Side-chain edits to a minibinder against a LytTR family regulator

This site asks a binder to cover exposed hydrophobic side chains while accommodating the charged and polar groups around them. Isoleucine, leucine and methionine lie among aspartates, lysines, hydroxyl groups and a histidine, on a surface built from helices and loops. The target is a two-component transcriptional regulator of the LytTR family, from Bacteroidota.

Target sequence: MVNYNCIIIDDDNYAIEGLKRYIELIPSLNLTAFYTDPIKALMELSDAEKVDLILMDIDMPHITGIELSKTLRAKTRRLIFTTAHTQYGYEAFEVEADAYLLKPYTLNKFAATVSRLFPPSGTEVVNEGTSANDYFFVKNKEENHKLIKVYFKDVVTVESKQNYIMIHTVSKQILTYMSLTEIGNILGHFPDFVKYHRSFIINRAHIESITGNMLKMSNGLQITVGENFRKEFLAFLDAKLLKAGRK

Starting binder, 71 residues: SNEGFRRRIRAKIQAKRRRLQRLMRKLKALEKMLRETKDKVTLKEVRRKIRALIKMLLETARQKQALAAML

Modelled complex:
């Protein structure tokens, strides 16, 4: 049986007891330690072997989970923040947190989050495009910096707009202050996100049609493959093109 | 030599561990004072010292981690 070792860091004993009950109901998780004192956690985990999951509260006395995670990120494969406050979503993303859970959250939401990060054997719902099941939060400049949840599978293209990027999803467009290089480092964890034009990152899963070197994306955008990217594009096309046999 | 370099780095790591242990002991003493002291002026000063110690702990832990990465 595959077990993922996990750790809780939260100064509130009631929050820890709630998470312990949720973890007991998820067979793939094995709680190996919990800490009400974040400094004790820092000291013990700094010399310990890497674990599979840390569940960390953000608001703790004297030190935030964000600050603590800057040291502990290397000690865990996955990191989930929990918090009662909505303002930390962007900061959680910047420290490469894998998820951000707003208190109070249900067992179902917790279990769904864990299933996305640790796909269990025999659970086919969470295995569809497991690389694309994750999400991030981004500040929407046009909505007074409101944090918008974006699933990777829903990203069609990312377009450079001077000092901003425009993230084109299946349903909306989000303008945010970020460079194409910065989001490219994040998207580069997923093999279908490629740069076929100097001003665009595209999701190849959302290419609707190809005419020569022009791509029509599922959102209607048309993008010409730049000359510097044609070798990689042609290799992709050759690998994916169904060729007719002879009669 | 590569042996001398690794020995020097390990010695620096051990020095950082000892410093972390000293800082942790000081922090626990201040936390005890925080629980036992009722004077508001003293409590404010103890909280300030606690925050300063935690900052030093984080910095020292980061320095130790950076040294370990050199091995």
């Amino acid at each position: 049986m595959v077990n993922y070792n996990c750790i809780i860091i939260d100064d509130d004993n009631y929050a820890i007891e709630g998470l312990k009950r949720y973890i007991e109901l998820i067979p793939s998780l094995n709680l190996t330690a919990f800490y009400t004192d974040p400094i004790k956690a820092l000291m013990e985990l700094s010399d310990a072997e890497k674990v599979d999951l840390i569940l960390m509260d953000i608001d703790m006395p004297h030190i935030t989970g964000i600050e603590l995670s800057k040291t502990l990120r290397a000690k865990t494969r996955r990191l989930i923040f929990t918090t009662a406050h909505t303002q930390y979503g962007y900061e959680a993303f910047e420290v490469e947190a894998d998820a951000y859970l707003l208190k109070p959250y249900t067992l179902n939401k917790f279990a769904a989050t864990v299933s996305r990060l640790f796909p269990p054997s025999g659970t086919e719902v969470v295995n569809e495009g497991t690389s694309a099941n994750d999400y991030f939060f981004v500040k929407n400049k046009e909505e007074n910096h409101k944090l918008i949840k974006v699933y990777f599978k829903d990203v069609v293209t990312v377009e450079s707009k001077q000092n901003y990027i425009m993230i084109h999803t299946v349903s909306k467009q989000i303008l945010t202050y970020m460079s194409l290089t910065e989001i490219g480092n994040i998207l580069g964890h997923f093999p279908d996100f490629v740069k076929y034009h100097r001003s665009f990152i595209i999701n190849r899963a959302h290419i609707e049609s190809i005419t020569g070197n022009m791509l029509k994306m599922s959102n209607g955008l048309q993008i010409t493959v730049g000359e510097n990217f044609r070798k990689e594009f042609l290799a992709f096309l050759d690998a994916k093109l169904l060729k007719a046999g002879r009669k | 030599s590569n042996e001398g370099f690794r020995r020097r780095i390990r010695a620096k790591i051990q020095a950082k561990r000892r410093r972390l242990q000293r800082l942790m002991r000081k922090l626990k003493a201040l936390e005890k004072m925080l629980r036992e002291t009722k004077d508001k002026v003293t409590l404010k000063e103890v909280r300030r010292k606690i925050r300063a110690l935690i900052k030093m702990l984080l910095e020292t832990a980061r320095q130790k981690q950076a040294l370990a990465a050199m091995l």

Every structure here, and every gain, loss or lack of change in binding, is a computational estimate rather than a measurement.

The binder presents two helices. On helix 1, L20, M24 and L27 cover the target's I39 and M43, and R17 pairs with target D47. On helix 2, I50, I54, L58 and A61 lie along the target's H62, I39, I63 and L42, while K64 pairs with target D47 and Q65 hydrogen-bonds to the backbone of target T71. Each mutant is made from, and compared with, the best design so far, called the parent. Edits always refer to binder residues.

The sequence containing M24->Y is predicted to bind the target far more tightly. The methionine on helix 1 rests against target I39 and M43. Tyrosine keeps both contacts, extends over target D37 and K40, and hydrogen-bonds to D37. Elsewhere, binder K28 gains a salt bridge to target D37, and binder K64 a hydrogen bond to target S46. A ring tipped with a hydroxyl seems well suited to this border between hydrophobic and charged surface. The mutant becomes the parent.

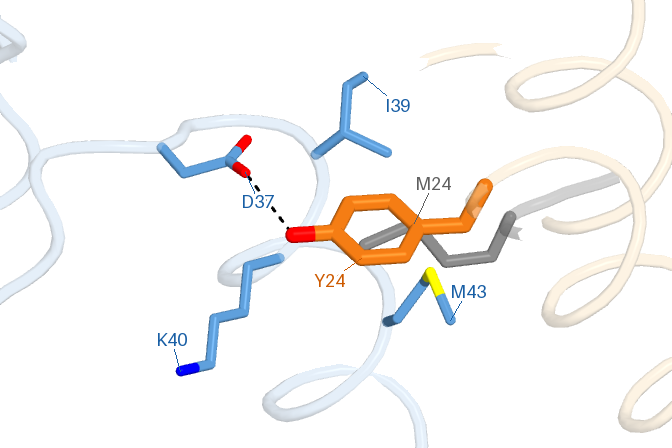
M24->Y beside target D37, I39, K40 and M43, with the old side chain in gray, the new one in orange and target residues in blue. Each close-up shows one of several predicted models, with close polar atoms joined by dashes; the discussion ignores those that don't recur across predictions.

As for K28->S, E31->N and R62->Y together, the modelled binder holds the target more loosely. Serine gives up the salt bridge to target D37, position 31 has no lasting contact in either form, and position 62 only grazes the target, at T71 before and at K70 and T71 after. Binder Y24 also loses its hydrogen bond to target D37, and binder L57 leaves target I39. The losses around D37 are a plausible cause, but this mutant cannot separate the three edits. None is kept.

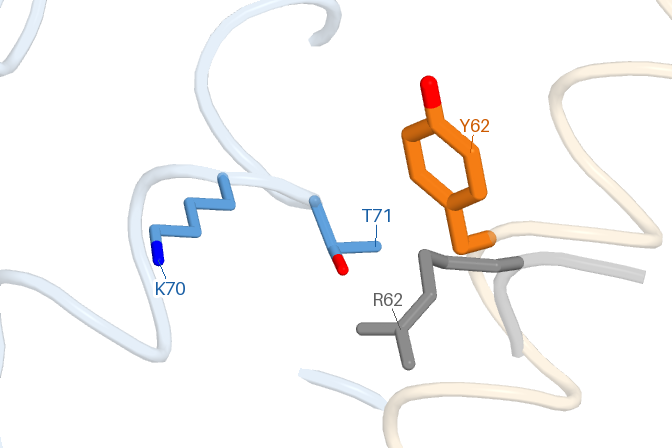
R62->Y with target K70 and T71.

Predicted binding by the Y24->D variant trails that of the parent by a wide margin. Aspartate still touches target I39 and M43, but the hydrogen bond to target D37 gives way to a close approach of two negative charges. Repulsion probably compounds the loss of the broad ring, and Y24 stays.

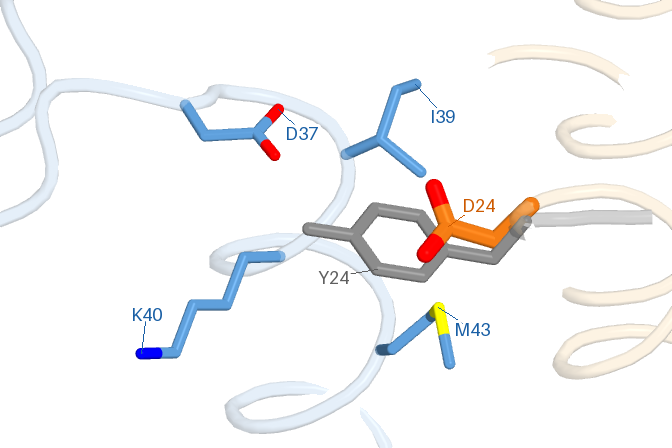
Y24->D with target D37, I39, K40 and M43.

Computed binding of the target deteriorates sharply after K28->Y. The lysine, one turn along helix 1 from Y24, forms a salt bridge with target D37, whereas tyrosine finds no steady partner. Binder L57 also slips off target I39. The residue that helps at position 24 is thus a poor fit at 28, where a positive charge on a flexible chain appears to be what counts. The parent is unchanged.

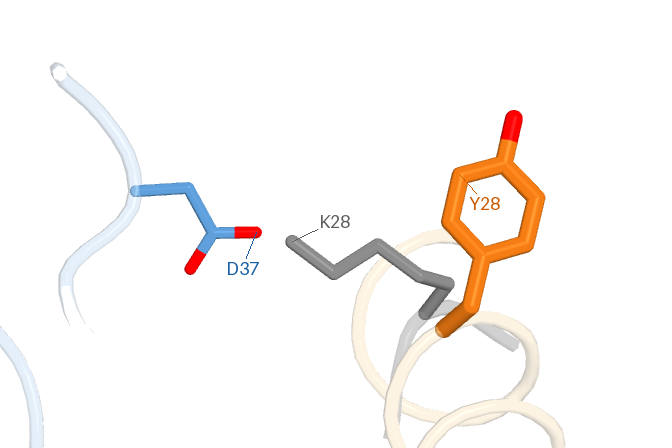
K28->Y with target D37.

With Y24->K installed, the design is expected to be a much inferior binder. Lysine could in principle pair with target D37, but in the model it touches only target M43. The tyrosine's contacts with target D37, I39 and K40 disappear, as does the hydrogen bond from binder K64 to target S46. Since neither charge substitutes for tyrosine and methionine also falls well short, the ring and its hydroxyl are the likely assets. The edit is dropped.

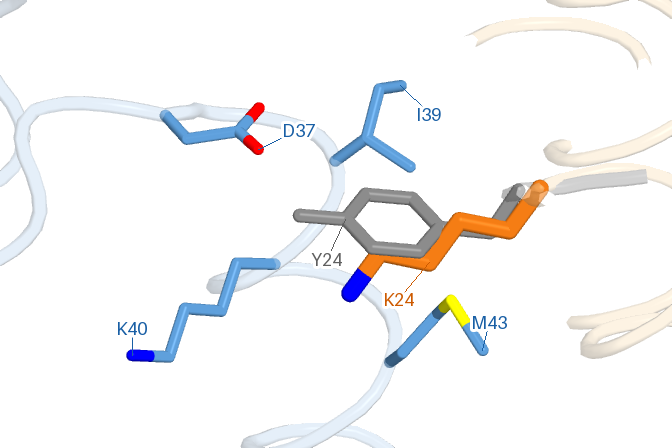
Y24->K with target D37, I39, K40 and M43.

The sequence containing L58->Q binds more loosely in the prediction. Leucine on helix 2 leans against target I63, and glutamine keeps that contact while adding a hydrogen bond to the backbone of target E67. Binder E31 now meets target H62, and binder K64 gains contacts with target D47 and the M43 backbone. These additions do not explain a loss; one possibility is the cost of stripping water from an amide beside hydrophobic surface. L58 is retained.

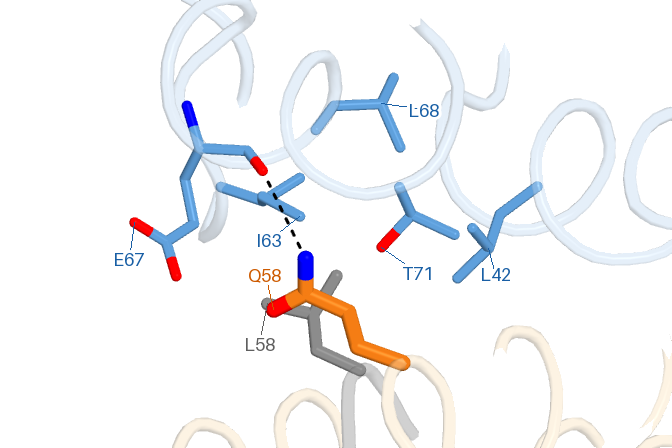
L58->Q with target L42, I63, E67, L68 and T71.

In the case of L20->E, the binder is predicted to hold the target more tightly. In the parent this helix 1 leucine only brushes target M43, while glutamate settles against it. Binder L57 shifts from target I39 to M43, and binder K64 gains a hydrogen bond to the target's M43 backbone and closer contact with D47, although binder Y24 loses touch with target K40. Glutamate forms no salt bridge with the target, so the benefit may come from a reseating of the helices around M43. This mutant is the new parent.

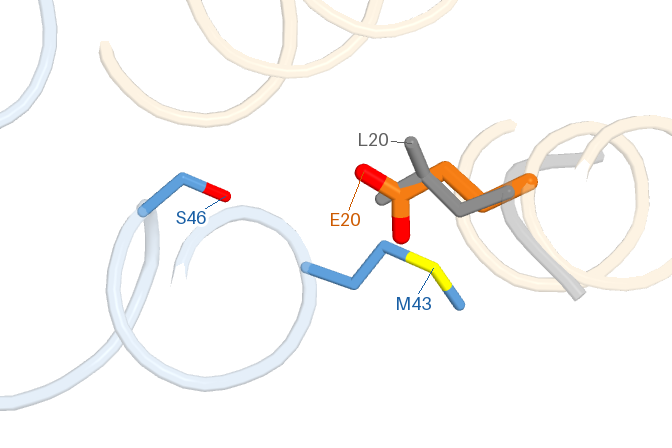
L20->E with target M43 and S46, the old binder laid onto the new pose.

Modelled binding by the I54->N variant falls behind that of the parent. Isoleucine on helix 2 nestles among target I39, H62 and I63. Asparagine keeps I39 and hydrogen-bonds to the H62 backbone, but no longer sits snugly against H62 or I63, while binder L57 regains target I39. As at position 58, a new backbone hydrogen bond seems not to repay the loss of a hydrophobic side chain. I54 stays.

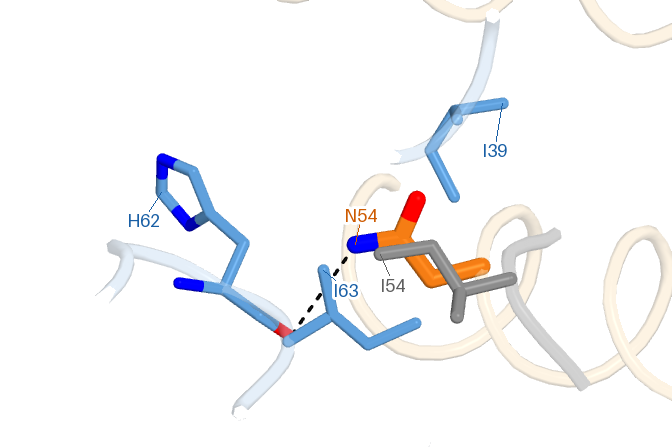
I54->N with target I39, H62 and I63.

After K28->Y, now made on the parent carrying E20, predicted binding again deteriorates greatly. The salt bridge to target D37 vanishes and tyrosine offers nothing in its place. This time no other contact is lost, which strengthens the inference that the charge pair itself matters. K28 is kept.

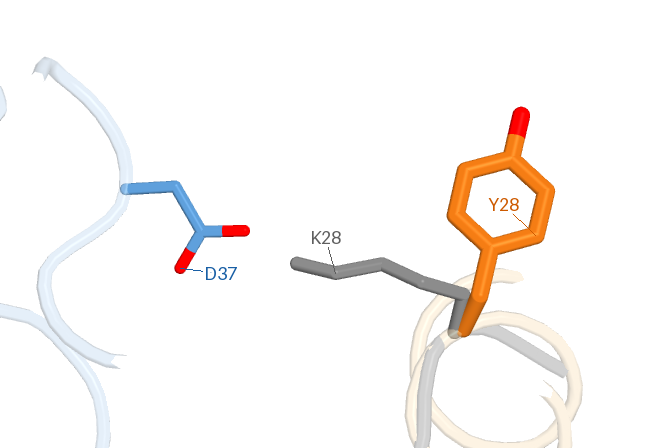
K28->Y in the binder carrying E20, with target D37.

With A61->E installed, the design is expected to prove an inferior binder. The small alanine on helix 2 sits against target L42. Glutamate maintains that contact, reaches target T71 and hydrogen-bonds to target S46, while binder Y24 and R51 pick up target K40 and H62, respectively. However, binder L57 comes off target M43, binder L58 comes off target L42, and binder K64 loses its bond to the M43 backbone. The larger side chain may prop its neighbours away from the surface. The parent stands.

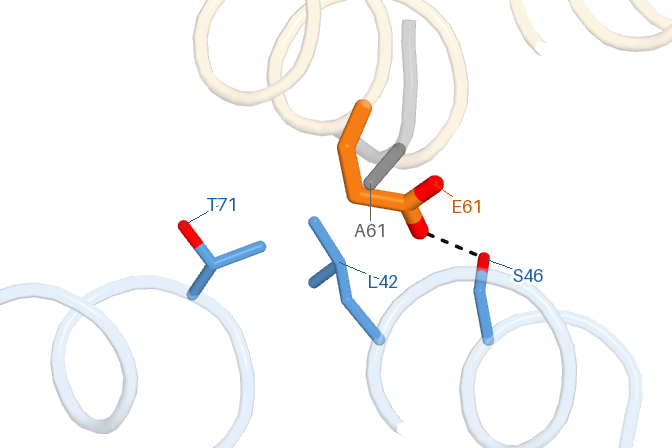
A61->E with target L42, S46 and T71.

The sequence containing E20->Y is computed to bind far more loosely. Where glutamate touches only target M43, tyrosine spreads across target I39, L42 and M43 and hydrogen-bonds to the I39 backbone. Binder Y24 and L57 both lose M43, gaining target K40 and I39 respectively, and binder L58 loses L42. The ring apparently competes for surface that other binder residues already cover well, so E20 remains.

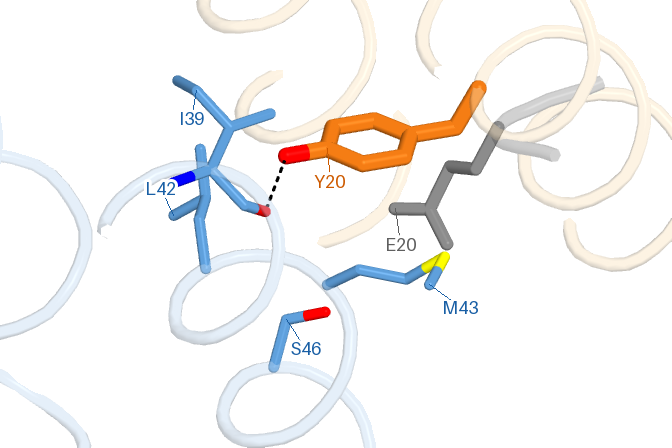
E20->Y with target I39, L42, M43 and S46.

Predicted binding by the A61->Q variant lags far behind that of the parent. Glutamine keeps the alanine's contact with target L42 and adds a hydrogen bond to target S46, and binder Y24 regains target K40. Meanwhile binder E20 and L57 lose target M43, and binder L58 loses L42. A neutral side chain disturbs much the same neighbours as glutamate does, which points to size more than charge as the difficulty. A61 stays.

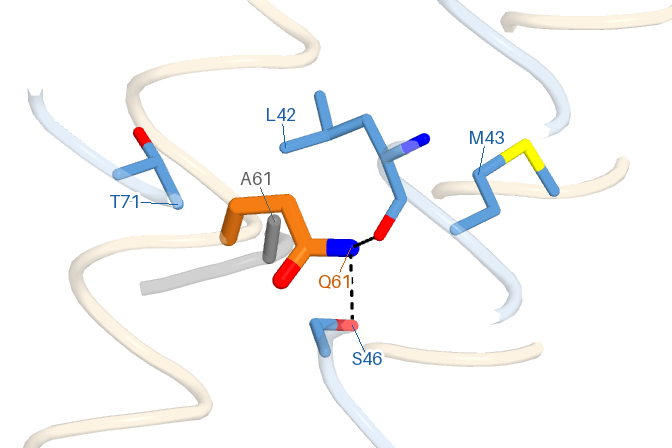
A61->Q with target L42, M43, S46 and T71.

After L34->E, L53->V and Q65->M together, modelled binding of the target improves. On helix 1, glutamate turns the leucine's glancing contact with target H62 into a hydrogen bond. Position 53 makes no sustained target contact before or after. On helix 2, methionine stays against target S46, gives up the glutamine's hydrogen bond to the target's T71 backbone, and lies alongside target K75. Binder K64 also closes in on S46, while binder E20 comes near the like charge of target D47. Either the new hydrogen bond or the methionine contact could contribute, but no edit is tested alone. All three pass into the new parent.

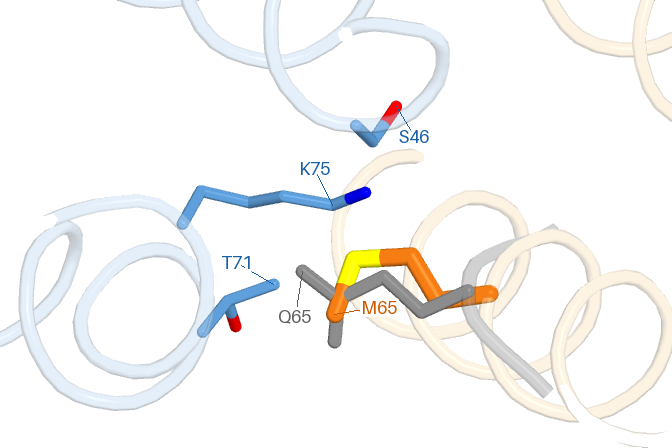
Q65->M with target S46, T71 and K75.

As for D39->S, V46->I and K55->M, this mutant is predicted to bind about as well as the parent. Binder position 39 in the loop and position 46 on helix 2 have no regular contact with the target in either form. At 55, lysine has none and methionine merely skims target E67. The neutral result fits their place outside the main interface, and the edits are not carried forward.

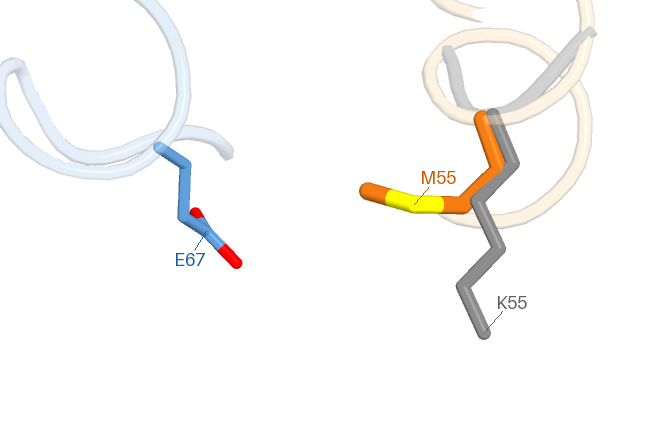
K55->M with target E67.

With K64->N installed, the design is expected to be a weaker binder. The lysine on helix 2 lies against target S46 and D47, forms a salt bridge with D47, and hydrogen-bonds to S46 and the target's M43 backbone. Asparagine holds none of these contacts, presumably because it lacks both the reach and the charge. K64 is retained.

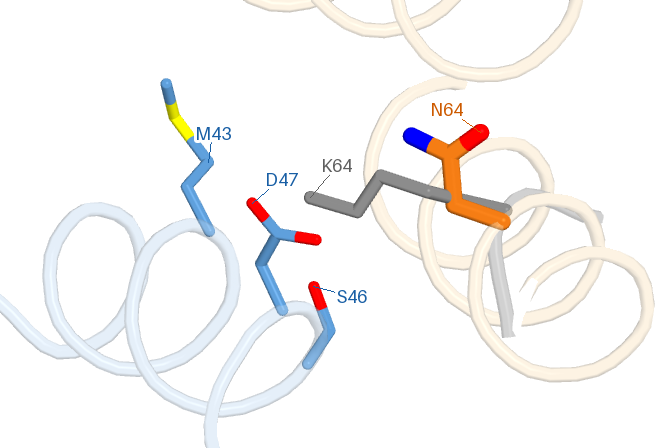
K64->N with target M43, S46 and D47.

The best design overall carries L20->E, M24->Y, L34->E, L53->V and Q65->M. It is predicted to bind far better than the start, and its interface is modelled with confidence.

Final sequence: SNEGFRRRIRAKIQAKRRREQRLYRKLKALEKMERETKDKVTLKEVRRKIRAVIKMLLETARQKMALAAML

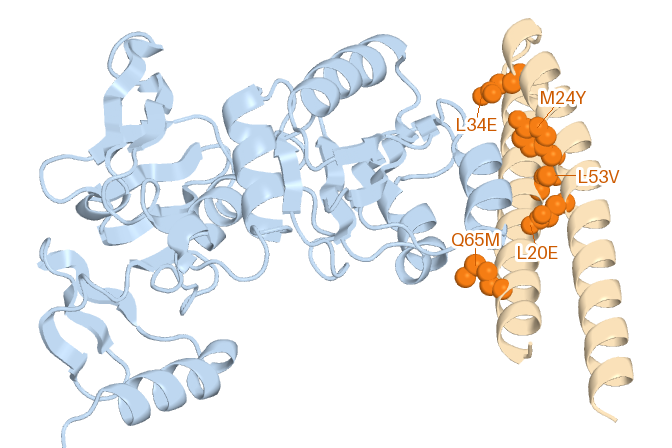
The whole final complex, with the target in pale blue, the binder in pale orange and the side chains that differ from the start as orange spheres.

The predictions favor a binder that covers the target's I39, L42, M43 and I63 with mostly hydrophobic side chains and meets the flanking aspartates with long, positive ones. On helix 1, that means tyrosine at 24, spanning the hydrophobic patch and target D37, and lysine at 28 to pair with the same aspartate. Glutamate is preferred to leucine at 20, and strongly preferred to tyrosine. On helix 2, the models favor hydrophobic I54 and L58, a small alanine at 61, and lysine at 64 to reach target S46 and D47. Binder E34 and M65 are supported only as a set with V53, while binder R17, L27, I50 and L57 contact the target but are untested.

The changes to avoid, by these predictions, are a charge at binder position 24, loss of the lysine at 28 or 64, amides at 54 or 58, an aromatic ring at 20 and longer polar side chains at 61. Several of these add a hydrogen bond and still weaken predicted binding, so a new contact is best judged together with what it costs the residues around it.